User: The surface in question is a helix and the strand beside it, on a BolA family transcriptional regulator from Burkholderiales. The binder is a nanobody.

Target: MNTLAITAPNMEQRLREKLTPTALQVLDESHAHDGHAGANGTGFGTHFRVRIASPMFTGLPRVRQHRLVYDALQEFIDRGAHAIAIEIL

Starting nanobody: QVQLQESGGGLVQAGGSLRLSCAASGNISRFNDVGWYRQAPGKEREFVAAIFRSGIGFYADSVKGRFTISRDNAKNTVYLQMNSLKPEDTAVYYCASDDLRYWGQGTQVTVSS

Modelled complex:
Amino acid sequence: MNTLAITAPNMEQRLREKLTPTALQVLDESHAHDGHAGANGTGFGTHFRVRIASPMFTGLPRVRQHRLVYDALQEFIDRGAHAIAIEIL
Amino acid sequence: QVQLQESGGGLVQAGGSLRLSCAASGNISRFNDVGWYRQAPGKEREFVAAIFRSGIGFYADSVKGRFTISRDNAKNTVYLQMNSLKPEDTAVYYCASDDLRYWGQGTQVTVSS
């Protein structure tokens, strides 16, 4: 399994490892955005939605909950996953 | 000891723009999650925006699409670009470290109708 590819399954695996979620879904929304700029035709995503609940969020303000998710996904962000929408469940 | 200093506030008409600066003593990389907060008279201090160590900005719903946060590590400075300002944006704006232990003194932003 290539854990460095920017895909929803790889991001889910990283989030499970880092944040022990009680609910998790990563959706690749690149097709909804892909109509022109930046599309390269490979289907590897630049736009994702993360729906997540985690006991690690307890007691944190929303900005810190979002920080935890972005920190966990830092490697994917460095490689080009730049449009990540987070829904805290 | 770390010190934060805001600047760039002022009086602006509705629809106008301002850019706030938060200068830090020392290396701002210690404050990769630097945030802006604001407090209007008679109201509680509220979160406005933060920039994460990833470089991604996170915004309160009330300012999303109008405000942009950025960072210049060479200058140890975080910026808040505020566009399409509304009278309800009137407040004292503070920058703060991620642990909320270090705050600036605040800069006044007044948006007239």

How should I read the comparisons?

Advisor: Every structure and every shift in binding here is computed, and none is checked by measurement. Each mutant is compared with the baseline, the best design so far. Numbering runs sequentially along each chain, with no antibody scheme. Mutations are always in the nanobody, whose starting sequence has no reliable modelled position on the target.

User: Take S54G in CDR2 with D98L in CDR3, neither with known contacts. Does the pair undermine the baseline?

Advisor: Yes, predicted binding weakens, and the mutant cannot be placed reliably either. A hydroxyl and a negative charge disappear together, so neither mutation can be blamed alone.

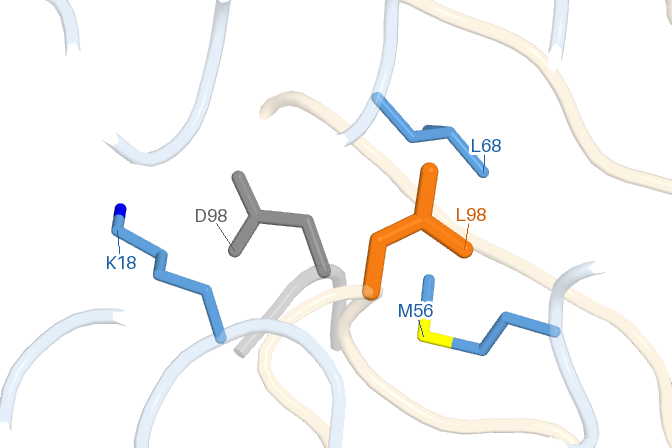
D98L near target K18, M56 and L68, with the old binder overlaid on the new pose; in all close-ups the old side chain is gray, the new one orange and target residues blue. Only one of the repeated predictions is pictured each time, with dashes for its possible hydrogen bonds; the text follows the consensus of the predictions, so the two can differ.

User: D33, in CDR1, has no established partner. Is D33S neutral for binding?

Advisor: No, it is predicted to be detrimental, and the pose stays uncertain. Serine is polar but uncharged, so the acid may matter.

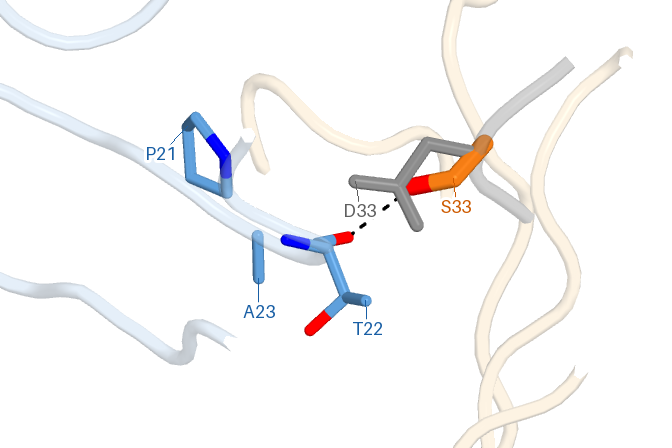
D33S near target P21, T22 and A23, with the old binder overlaid on the new pose.

User: Describe the predicted effect of D98T alone, at that unplaced CDR3 aspartate.

Advisor: Decline. No dependable contacts emerge. Threonine removes the charge and adds a branch near the backbone, and either could be costly.

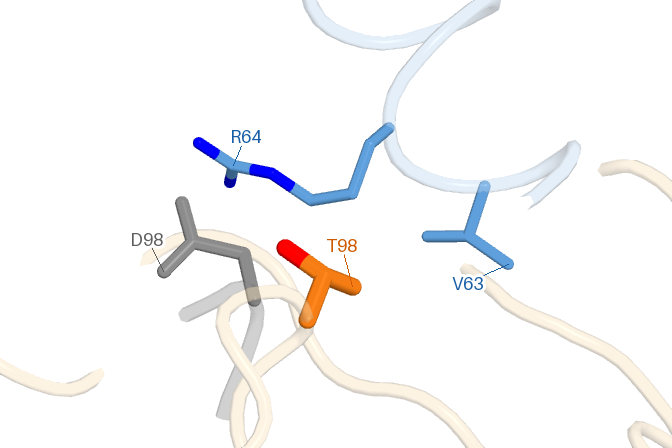
D98T near target V63 and R64, with the old binder overlaid on the new pose.

User: F52, in CDR2, has no defined contacts. True or false: F52S strengthens binding.

Advisor: False; predicted binding gets weaker, with no settled pose. Trading a large hydrophobic ring for a small polar group may leave too little surface to bury.

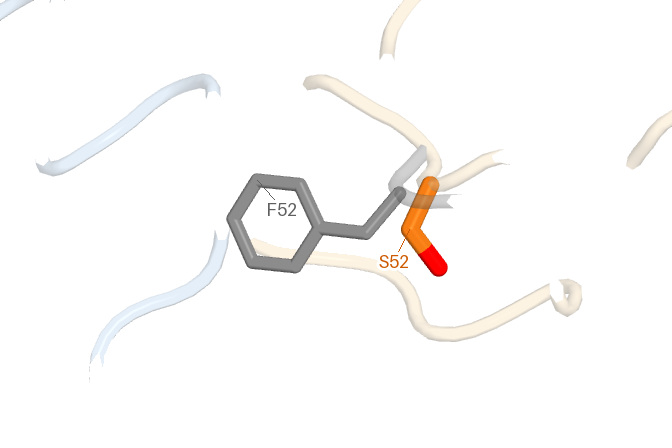
F52S, with the old binder overlaid on the new pose and no target residue close enough to draw.

User: Does L100V, at a CDR3 leucine with no assigned partner, set the baseline back?

Advisor: Yes, in the prediction it does. Valine is still hydrophobic but shorter, so reach may count, though the placement is too doubtful to tell.

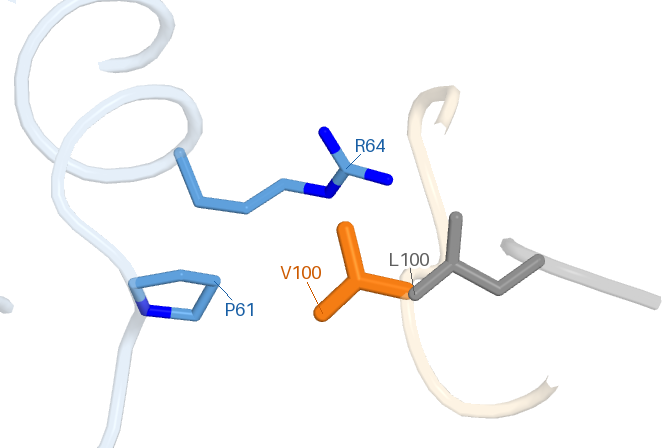
L100V near target P61 and R64.

User: Is D33F with D98E, changing both unplaced aspartates, a neutral combination?

Advisor: No, the computed effect is harmful, and the pose remains unresolved. Position 33 again loses its acid, which fits D33S, but the longer side chain at 98 could contribute too.

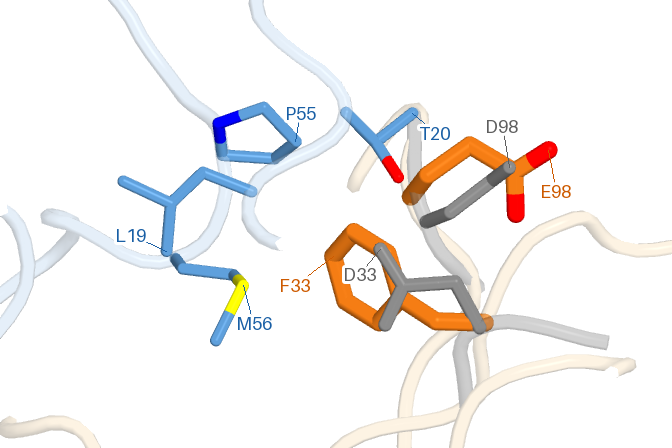
D33F and D98E near target L19, T20, P55 and M56, with the old binder overlaid on the new pose.

User: A50I and S54N enlarge two small CDR2 residues whose contacts are unknown. A verdict on the predicted result?

Advisor: Decline. Extra bulk might crowd the loop, but there is no trustworthy pose to show that, or to separate the mutations.

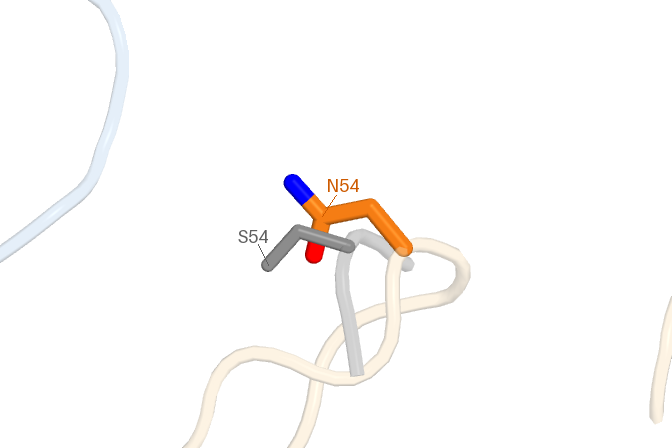
S54N, with the old binder overlaid on the new pose and no target residue close enough to draw.

User: True or false: D33E with F52I, both at positions without known partners, strengthens binding.

Advisor: False; modelled binding is weaker and placement is still unclear. The mutations keep an acid at 33 and a hydrophobe at 52, so side-chain shape probably matters at one or both.

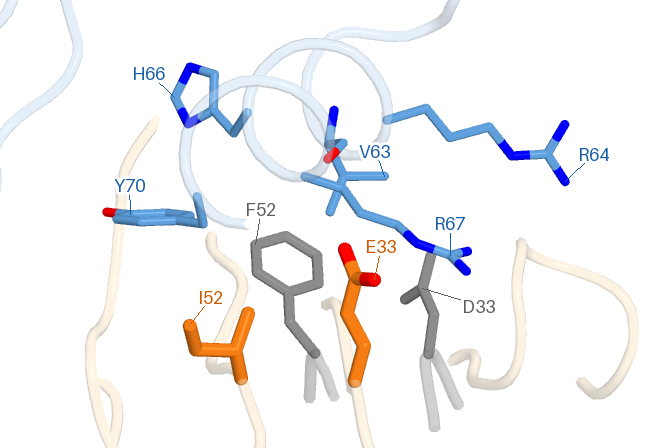
F52I and D33E near target V63, R64, H66, R67 and Y70.

User: Back at the unplaced L100, does L100S undermine the baseline?

Advisor: Yes, it is expected to, again without a firm pose. Both valine and serine fall short, suggesting that leucine's larger hydrophobic side chain is useful.

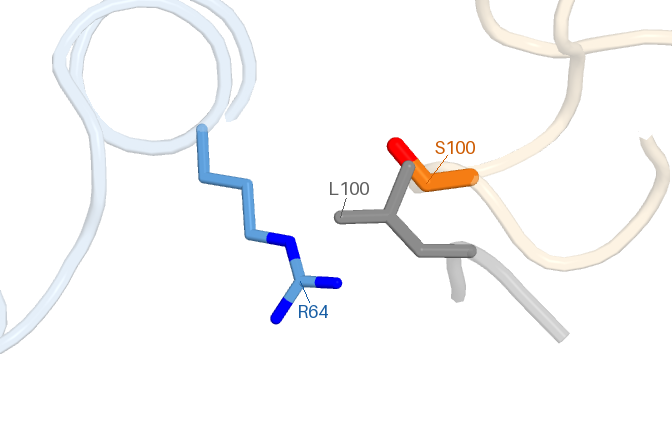
L100S near target R64.

User: I56, in CDR2, has no reliable contacts. Is I56L neutral?

Advisor: No, it is predicted to hurt this baseline. Leucine only moves a branch farther from the backbone, and the uncertain pose offers no explanation.

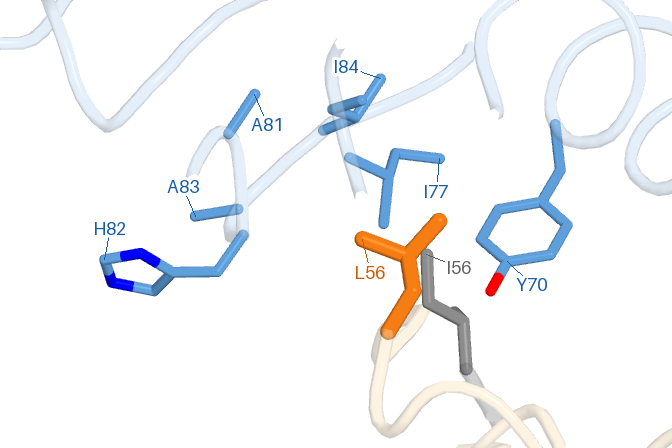
I56L near target Y70, I77, A81, H82, A83 and I84.

User: D98 still has no defined partner. Sum up the predicted effect of D98W.

Advisor: Decline. The bulky ring brings no credible pose. Every uncharged replacement here has now appeared in a weaker mutant, hinting that the acid is useful.

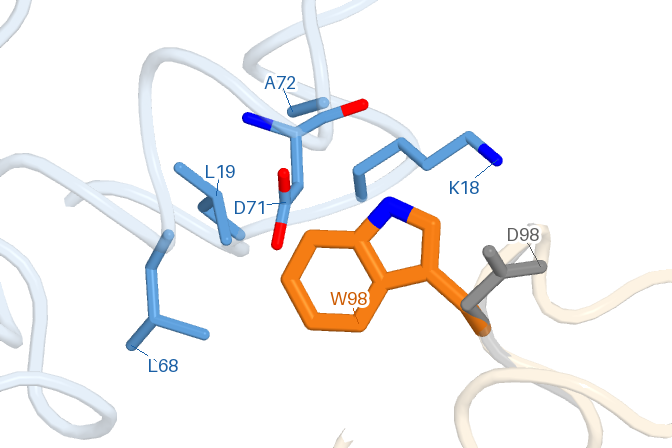
D98W near target K18, L19, L68, D71 and A72, with the old binder overlaid on the new pose.

User: True or false: D98E by itself, at the same aspartate, strengthens binding.

Advisor: False; predicted binding is essentially unchanged, and the baseline stays. Keeping the charge may be enough while the nanobody has no settled position.

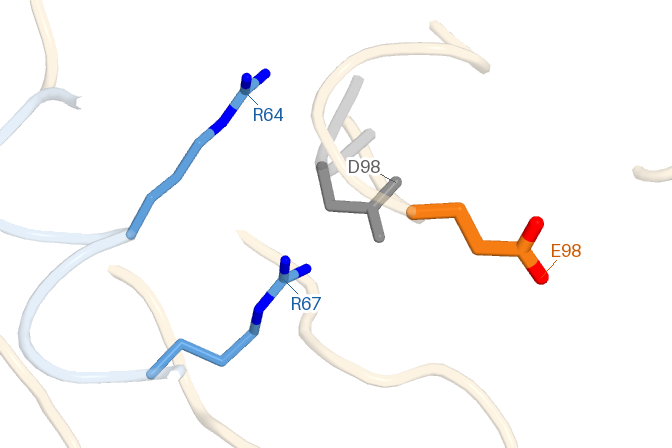
D98E near target R64 and R67.

User: F58 is another CDR2 residue without established contacts. Does F58I cost the baseline anything?

Advisor: Yes, computed binding drops. The pose is unreliable, so I can only guess that a flat ring offers something branched isoleucine cannot.

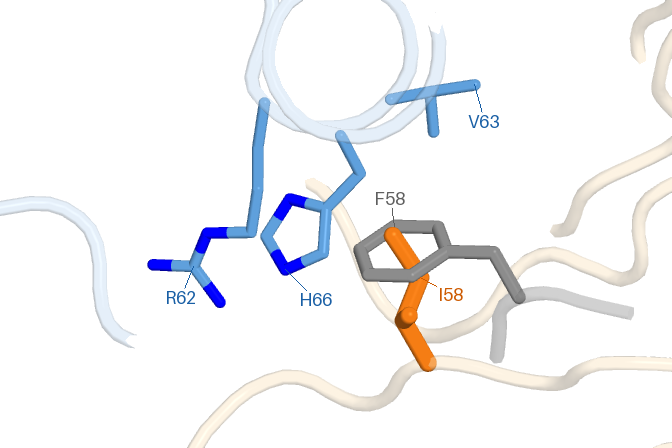
F58I near target R62, V63 and H66.

User: Is F52L, at the unplaced CDR2 phenylalanine, a neutral change?

Advisor: No, it brings a large predicted gain and becomes the baseline. The nanobody now has a credible pose, with L52 lying against R67 and Y70 on the target's helix. Leucine plausibly fits the arginine's hydrocarbon stem and the tyrosine ring where phenylalanine is too bulky and serine too small. Isoleucine branches differently, but it appears only alongside D33E, so its own effect is unknown.

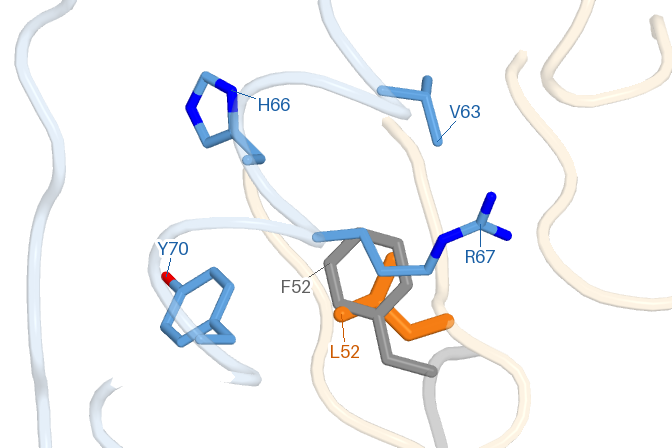
F52L near target V63, H66, R67 and Y70.

User: In this baseline, D98 rests against target V63 and R64 and forms salt bridges with R64 and R67. A verdict on the predicted effect of D98E now?

Advisor: Decline, and a steep one, so D98 stays. E98 keeps the same packing and salt bridges, and nanobody F58 even gains contact with target Y70, so the contacts do not explain the loss. Perhaps the extra methylene strains a defined interface, whereas it makes little difference to the unsettled starting design.

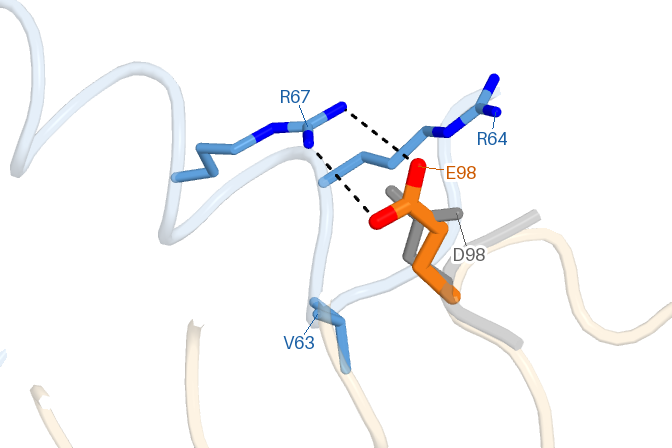
D98E near target V63, R64 and R67.

User: A50 sits against target V63, while S54 has no persistent contact. True or false: A50G with S54A strengthens binding.

Advisor: True, predicted binding improves, and both mutations join the baseline. G50 only grazes V63, A54 meets the Y70 ring, and L52 now also reaches target H66. Meanwhile, target R67 loses its packing with D33 and its salt bridge with D98.

Removing a methyl at 50 may let the loop settle differently, and alanine at 54 offers the ring a small nonpolar surface. Neither is tested alone, so the credit belongs to the pair.

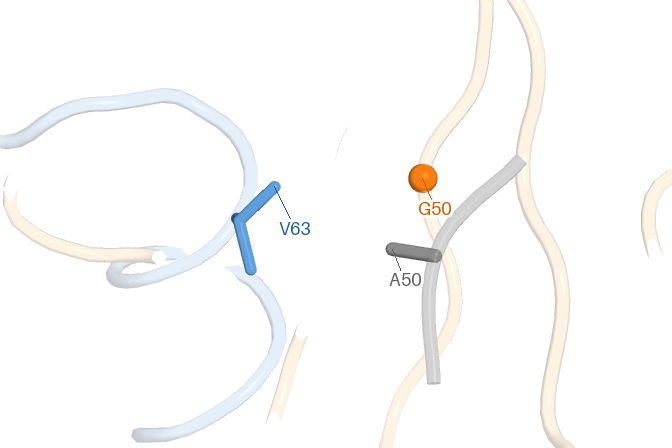
A50G near target V63.

User: R53, in CDR2, only brushes target R67. Does R53W undermine what the baseline does well?

Advisor: No, it keeps pace in the prediction, and R53 is retained. Tryptophan makes just as little contact with R67. This side chain probably lies at the edge of the interface, where swapping a charge for a ring changes little.

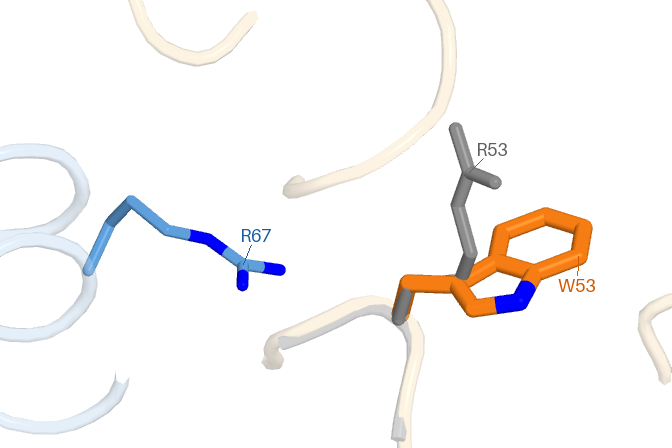
R53W near target R67.

User: I56 now lies against target Y70. Is I56L neutral in this setting?

Advisor: No, it is predicted to be beneficial and is carried forward. L56 contacts I86 on the target's strand instead, and nanobody Y59 gains a backbone hydrogen bond to target R62. Leucine's shape may reach the hydrophobic strand while L52 and A54 cover Y70. The same mutation weakens the starting design in the prediction, so its value seems to depend on the reshaped CDR2.

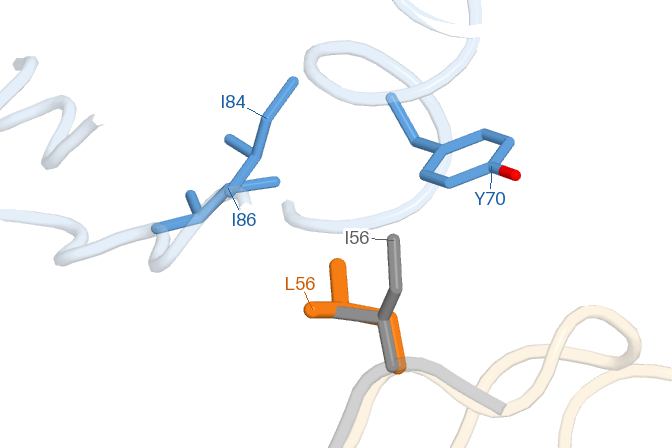
I56L near target Y70, I84 and I86.

User: Which design comes out best, and what does this target want from a binder?

Advisor: The best carries A50G, F52L, S54A and I56L, all in CDR2. Its predicted binding is far better than at the start, though confidence in the interface is only moderate.

Final nanobody: QVQLQESGGGLVQAGGSLRLSCAASGNISRFNDVGWYRQAPGKEREFVAGILRAGLGFYADSVKGRFTISRDNAKNTVYLQMNSLKPEDTAVYYCASDDLRYWGQGTQVTVSS

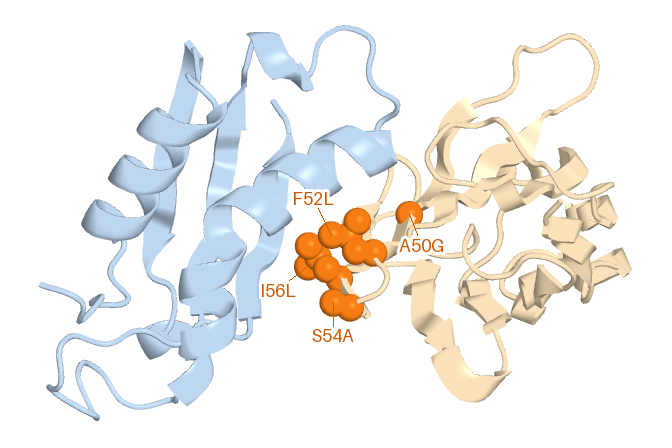
The whole final complex, with the target pale blue, the binder pale orange and side chains that differ from the start as orange spheres.

The predictions favor hydrophobic side chains of the right shape along the target's helix. Nanobody L52 is central, covering target H66, R67 and Y70. A54, paired with G50, adds contact with Y70, and L56 extends the interface to I86. F58 lies on target V63 and H66, and L100 on P61. Target R62 meets framework F47 and makes the backbone hydrogen bond with Y59.

They also favor short acids facing the target's arginines. In the final model, D33 forms a salt bridge with R67 and D98 with R64, and both touch V63.

The predictions argue against removing those acids, lengthening D98 in the docked design, placing phenylalanine or serine at 52, replacing F58 with isoleucine, or shrinking L100. Much of that evidence comes from mutants with uncertain poses, and D98E and I56L show that a mutation's predicted effect can change once the residues around it do.